User: The target is the probable Fe(2+)-trafficking protein of Francisella tularensis subsp. tularensis: MTKVFCKKYHQELDAIPFQPLPGELGKKIHNEISNKAWQAWLAHQTILINEYRLNLIEPKAKEFLKEEMHKFLFEGKEEKPEQFSEI

The starting binder is a nanobody: QGQLVESGGGLVQPGGSLRLSCADAGDISRYPKMAWYRQAPGKERELVARILGTVLTDYADFVKGRFTISRDNAKSTLYLQMNSLKPEDTAMYYCAREPLGPGGKNYWGQGTRVTVSA

Modelled complex:
Amino acid sequence: MTKVFCKKYHQELDAIPFQPLPGELGKKIHNEISNKAWQAWLAHQTILINEYRLNLIEPKAKEFLKEEMHKFLFEGKEEKPEQFSEI
Amino acid sequence: QGQLVESGGGLVQPGGSLRLSCADAGDISRYPKMAWYRQAPGKERELVARILGTVLTDYADFVKGRFTISRDNAKSTLYLQMNSLKPEDTAMYYCAREPLGPGGKNYWGQGTRVTVSA
């Protein structure tokens, strides 16, 4: 199994099996992001789509998801879902 | 999780403009969903505008193209540009972080007062 040094988790982990997106961004993700991180992003993306009721036909919805993907994979700036009923 | 501080309110004549700012002491880019609300005396707090990320905006019907919400993640600031102001826009204006996830509650700023009168 091919390994990459994952930029999100800062350790060597299994690579994504195939380039996940076309173009230079897809190559960057494939080279720098583990399959574990990619699967975590896909789960987070599903949450965003559902919680914000995104219409994926709309170009601005796709642009928003791309913004969030970059934050999640490379910046560590993703919002975590609220887990507090006590606060 | 920084405190939200609104500014830019004041007294303005009908037809005038104001730009409200909402500074987040933390990092606004962590919170994709933010909004402006307002509350006039004796009325319920109501949504004015919402932004998701930098590109998805939504406006209350009464705005009718007069207001523009925007955000500057580098400055950790949310904005509301208000043009063609009317007396009925007189209210306390609040910015809010609207959290992702079930059971989350809005985090409110202290508000800034806008008064539109001759």

Where does it sit?

Advisor: It covers a helical surface around target Y52 and F64, plus the loop around target K77 and E79. Numbering runs sequentially along each chain, without an antibody scheme. All structures and outcomes here are computed predictions, not measurements.

User: How does the candidate P32Y/K33F/G104R compare with the start?

Advisor: Predicted affinity decreases sharply, so the start remains the incumbent, our best design so far. Binder P32 originally nestles among target Y52, F64, E68 and E79, with binder K33 against that same tyrosine. The candidate cannot be placed reliably. Aromatic rings may crowd this spot, but no mutation is isolated.

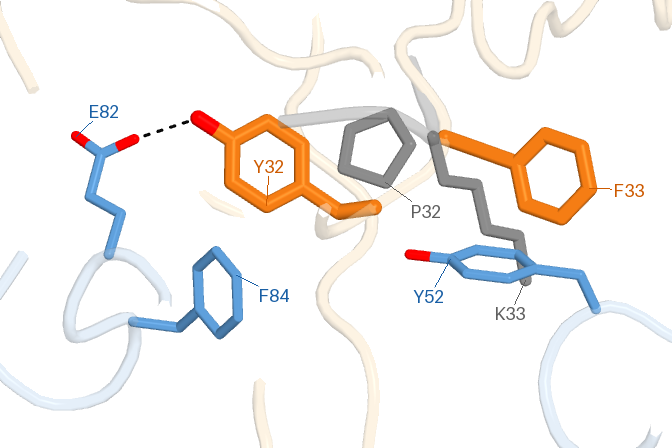
P32Y/K33F near target Y52, E82 and F84, with the old binder overlaid on the new pose, old side chains gray, new ones orange and target residues blue. Here and below, any dashes link polar atoms that lie close in one sampled model; a bond that most other predictions lack is treated as absent in the text.

User: What about K33R/L100F?

Advisor: Predicted affinity increases, and both mutations enter the incumbent. Binder R33 still meets target Y52. Like leucine, F100 lies against target I47, L48, E51, Y52, E79 and P81, while binder G103 gains a backbone hydrogen bond with target E82. Either larger side chain might fit more snugly.

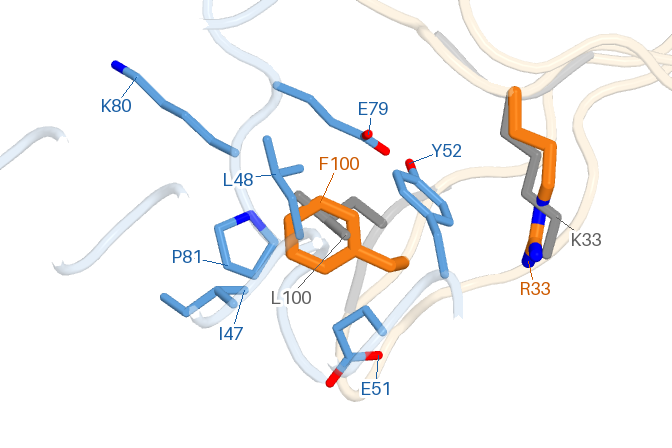
K33R/L100F beside target I47, L48, Y52 and P81.

User: And L56I/P102R/G104A?

Advisor: Predicted affinity increases again, and all three carry forward. In CDR2, I56 keeps leucine's contacts with target K60 and F64. In CDR3, A104 rests on target E82, which glycine only grazes, while R102 gives up proline's contact with target F84. The binder's G103 hydrogen bond disappears. Better packing at 56 or 104 may outweigh these losses.

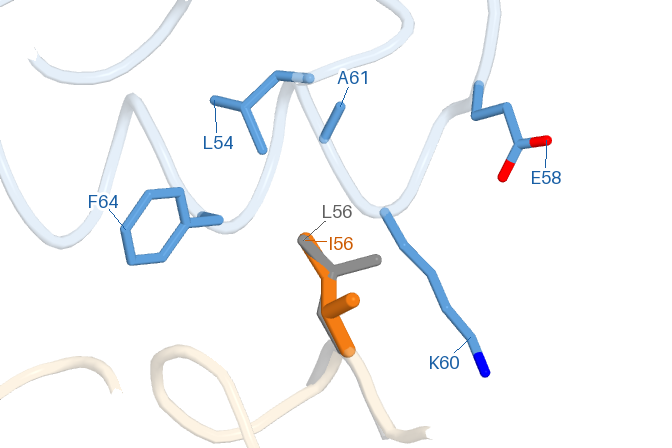
L56I among target K60, A61 and F64.

User: What does D27Q/P99H/G101M do?

Advisor: It decreases predicted affinity, so the incumbent stays. Neutral Q27 loses the salt bridge to target K77, H99 trades target E82 for E79, K80 and P81, and M101 only brushes target P81. Binder F100 also loses its hydrogen bond to target E79. New salt bridges from binder R97 and R102 apparently fail to compensate.

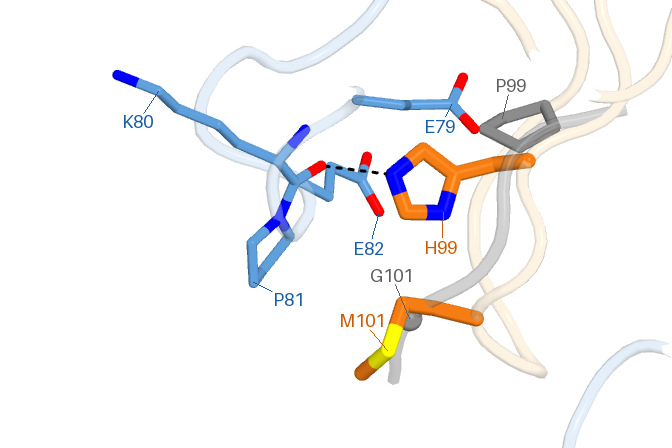
P99H/G101M along target E79 through E82.

User: How does I56L/F100L/G103S fare?

Advisor: Predicted affinity decreases, and the candidate is dropped. Binder L56 touches target A61 in place of F64, while L100 keeps phenylalanine's partners and S103 finds no lasting contact. Losing contact with the target's F64 ring is a plausible cause.

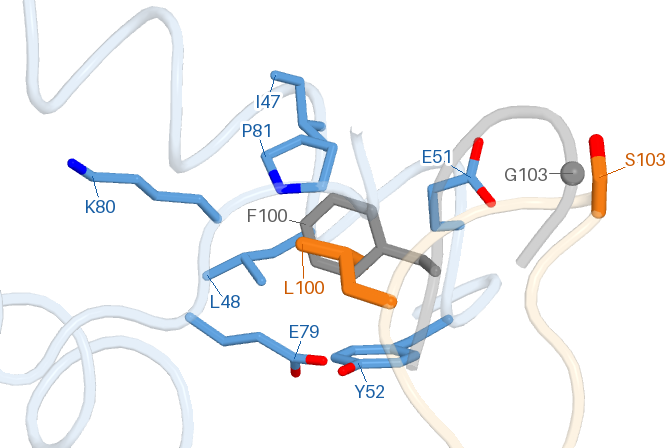
F100L/G103S with target I47, Y52 and P81.

User: What happens with R30E/L52W/G53N?

Advisor: There is a large decrease in predicted affinity, and no dependable pose. In the incumbent, which stays, R30 hydrogen-bonds to the target's G76 backbone, L52 lies against target Y52 and F64, and G53 skims target F64 and E67. Charge reversal or added bulk could each be disruptive.

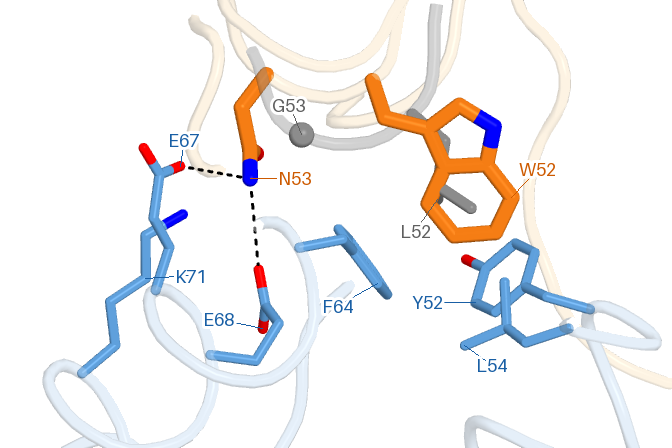
L52W/G53N near target Y52, F64 and E67.

User: And L52M/R102L?

Advisor: The pair decreases predicted affinity and is set aside. Binder M52 retains target Y52 and F64, but binder P32 loses that tyrosine. L102, like arginine, hardly reaches the target. Flexible methionine may support the aromatic patch less well than branched leucine.

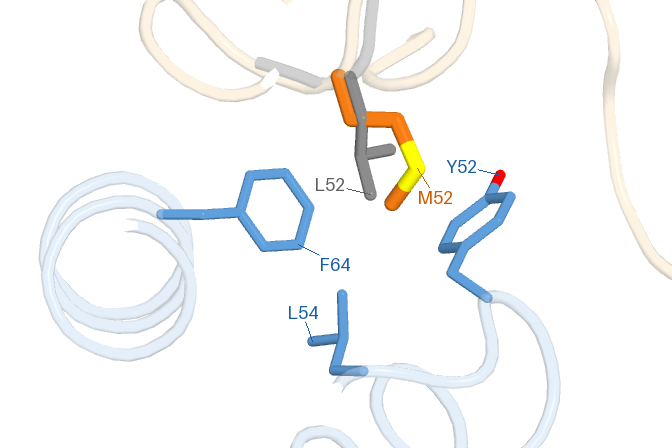
L52M beside target Y52, L54 and F64.

User: What about R33M/P99K?

Advisor: Predicted affinity decreases, leaving the incumbent in place. Binder M33 still meets target Y52, and K99 leaves target E82 for a salt bridge with E86. The pose shifts, however, breaking the polar links from binder D27, S29 and R30 to target K77, K71 and G76, respectively. That may cost more than the new bridge offers.

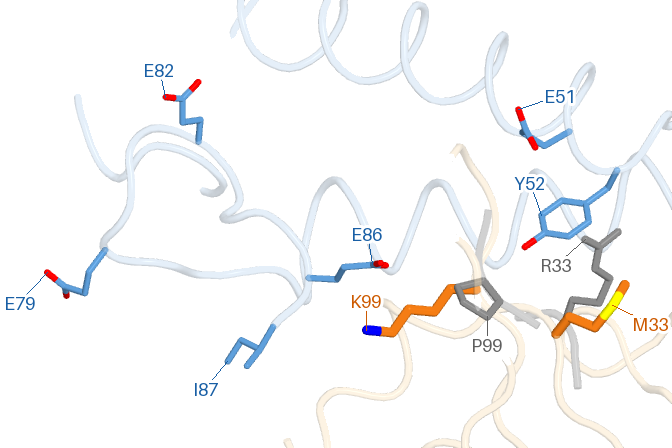
R33M/P99K with target Y52, E82 and E86.

User: What does R33F do alone?

Advisor: Predicted affinity decreases steeply, so arginine stays. It lies against target Y52, whereas the phenylalanine candidate has no trustworthy placement. Both candidates carrying F33 fare badly, suggesting that a rigid ring fits poorly where a flexible chain can settle.

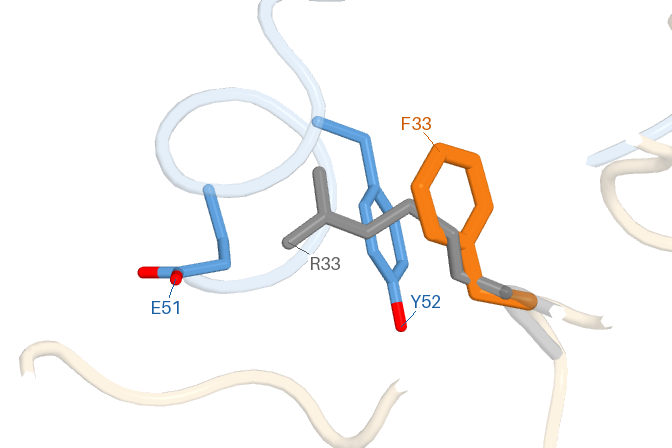
R33F near target E51 and Y52.

User: And I56L/F100L, leaving G103 alone?

Advisor: This also decreases predicted affinity and is not kept, so the earlier loss does not require serine. Again, binder L56 swaps target F64 for A61, while L100 preserves the contacts of F100.

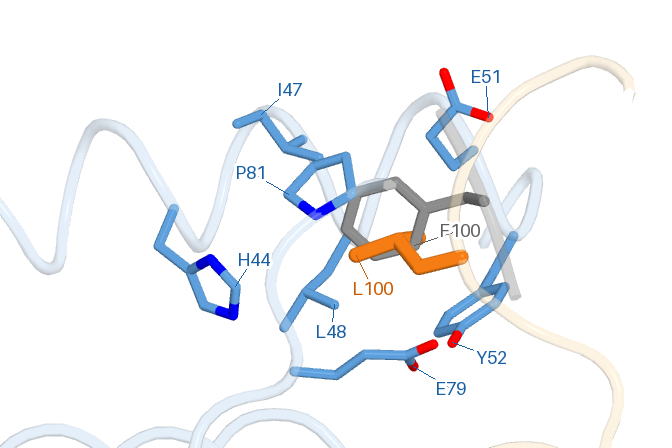
F100L among target H44, I47, L48 and Y52.

User: How about T54S/F100L?

Advisor: Predicted affinity is about the same, and the incumbent stands. Binder S54 keeps a hydrogen bond to target E67, through its backbone, but loses threonine's packing. L100 loses target I47 and L48, while binder R102 gains a salt bridge to target E51. These changes may offset each other.

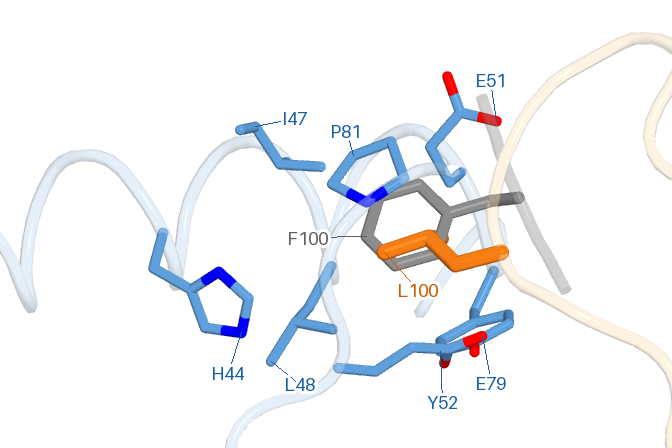
F100L with target I47, L48, E51 and Y52.

User: What comes of G53F?

Advisor: Predicted affinity decreases greatly, so glycine stays. It sits just within reach of target F64 and E67, and phenylalanine yields no convincing pose. Together with the candidate containing G53N, this suggests either little room or a backbone shape that needs glycine.

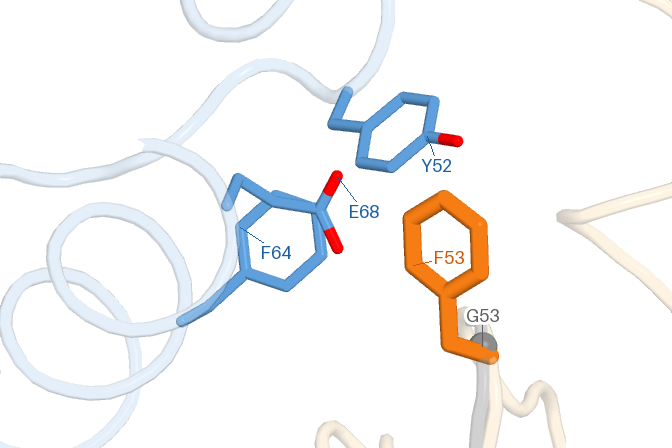
G53F near target Y52, F64 and E68, with the old binder overlaid on the new pose.

User: And I28M?

Advisor: Predicted affinity increases slightly, and M28 joins the incumbent. Neither side chain at this CDR1 position touches the target consistently, so the contacts do not explain the gain.

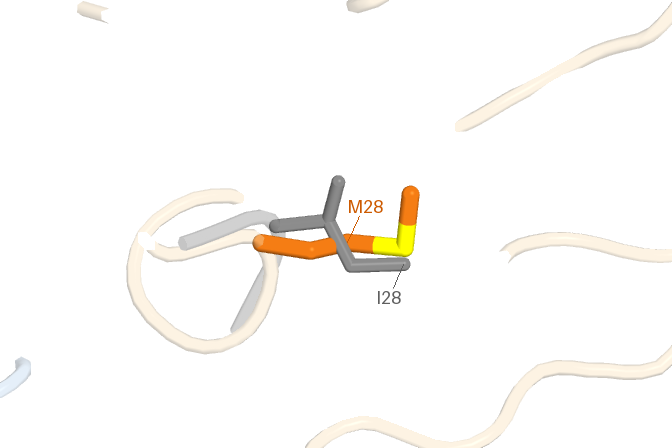
I28M, with no target residue close enough to draw.

User: What does G103S do by itself?

Advisor: It leaves predicted affinity essentially unchanged and is not adopted. Serine reaches target F84 where glycine has no stable partner, and binder F100 picks up target K80, but these extra contacts bring no evident benefit.

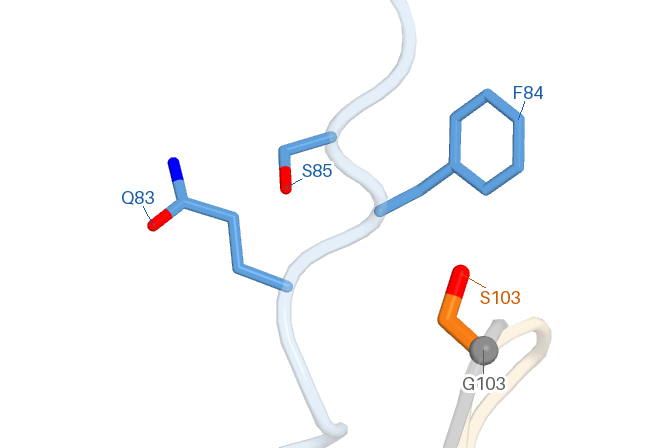
G103S beside target Q83, F84 and S85.

User: How does D27Q/R30Y/G101L compare?

Advisor: Predicted affinity decreases sharply, and the incumbent holds. Binder Q27 loses the salt bridge to target K77, and Y30 exchanges a hydrogen bond to target G76 for one to E79. L101 gains contacts along the target loop, but binder F100 loses target P81 and E82. The original anchors seem to matter more than their replacements.

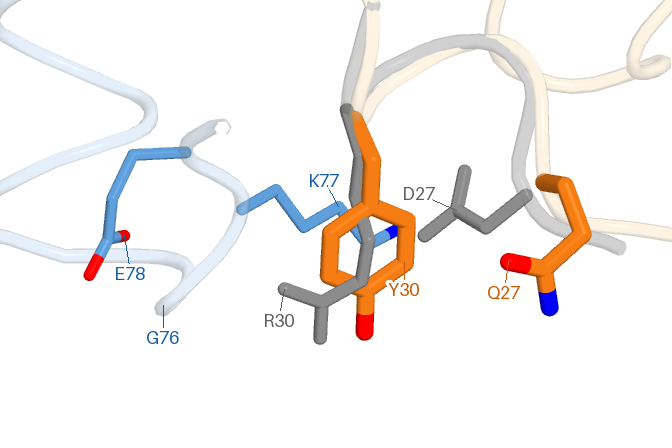
D27Q/R30Y near target G76, K77 and E78.

User: What about R102L alone?

Advisor: Predicted affinity holds roughly steady, so R102 remains. Arginine rests on target F84 in this incumbent, whereas leucine only grazes target S85, and binder F100 loses its backbone bond to target E82. This tolerance points toward L52M as the likelier burden in L52M/R102L.

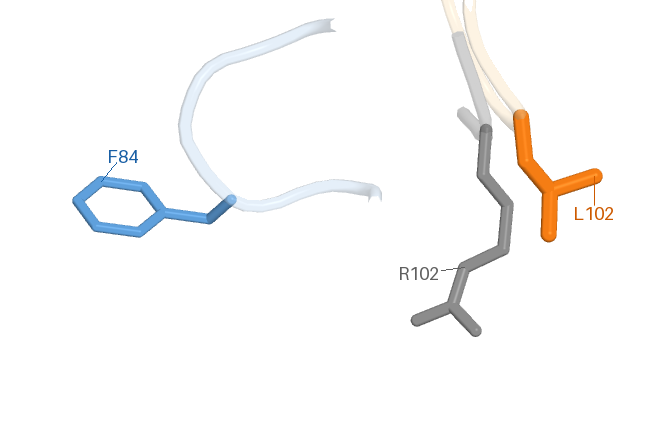
R102L beside target F84.

User: And F100L alone?

Advisor: Predicted affinity is about unchanged, and F100 is retained. Leucine keeps target I47, E51 and Y52, adds L48 and preserves the hydrogen bond to E79, though it loses P81 and E82. By inference, I56L better explains the I56L/F100L loss, and K33R may explain the K33R/L100F gain, although neither appears alone.

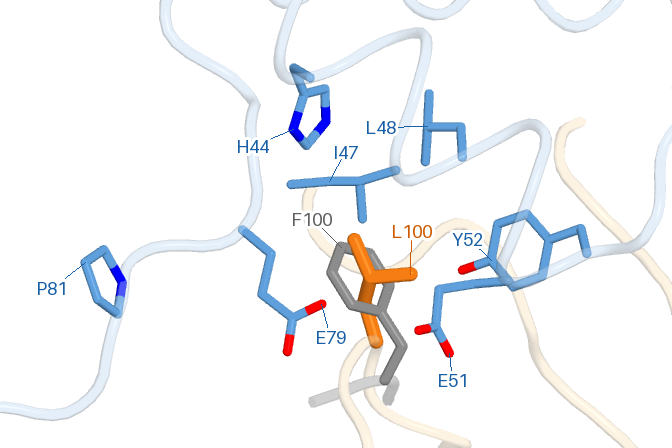
F100L among target I47, L48, Y52 and E79.

User: Which design comes out best overall?

Advisor: The incumbent carrying I28M/K33R/L56I/L100F/P102R/G104A: QGQLVESGGGLVQPGGSLRLSCADAGDMSRYPRMAWYRQAPGKERELVARILGTVITDYADFVKGRFTISRDNAKSTLYLQMNSLKPEDTAMYYCAREPFGRGAKNYWGQGTRVTVSA

Its predicted affinity is far higher than the start's, with moderate confidence in the modelled interface.

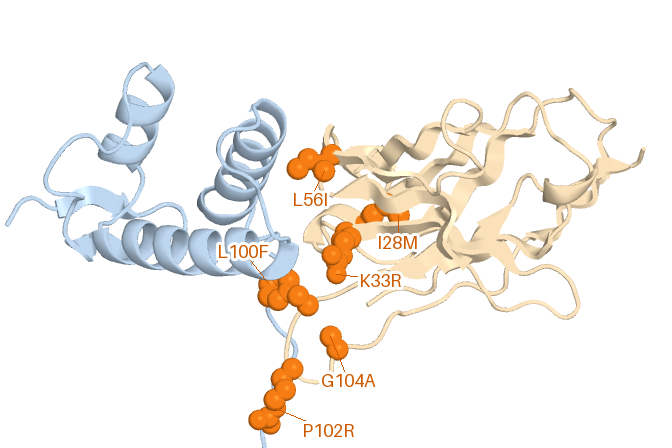
The final complex, with the target pale blue, the binder pale orange and side chains that differ from the start as orange spheres.

User: What does this target want from a binder?

Advisor: The predictions favor compact nonpolar side chains around target Y52 and F64, supplied by binder P32, L52, V55 and I56, with a long, flexible residue, probably best arginine, at 33. Binder position 100 accepts phenylalanine or leucine against target I47 and Y52, while its backbone bonds to target E79.

Around that core, they favor keeping the polar links: acidic D27 to target K77, S29 to target K71, R30 to target G76, and a small hydroxyl-bearing residue at 54 beside target E67. Binder M28 helps slightly, and positions 102 and 103 tolerate the single mutations tried.

They argue against aromatic rings at binder position 33, replacing G53, and adding CDR3 contacts at the expense of existing anchors.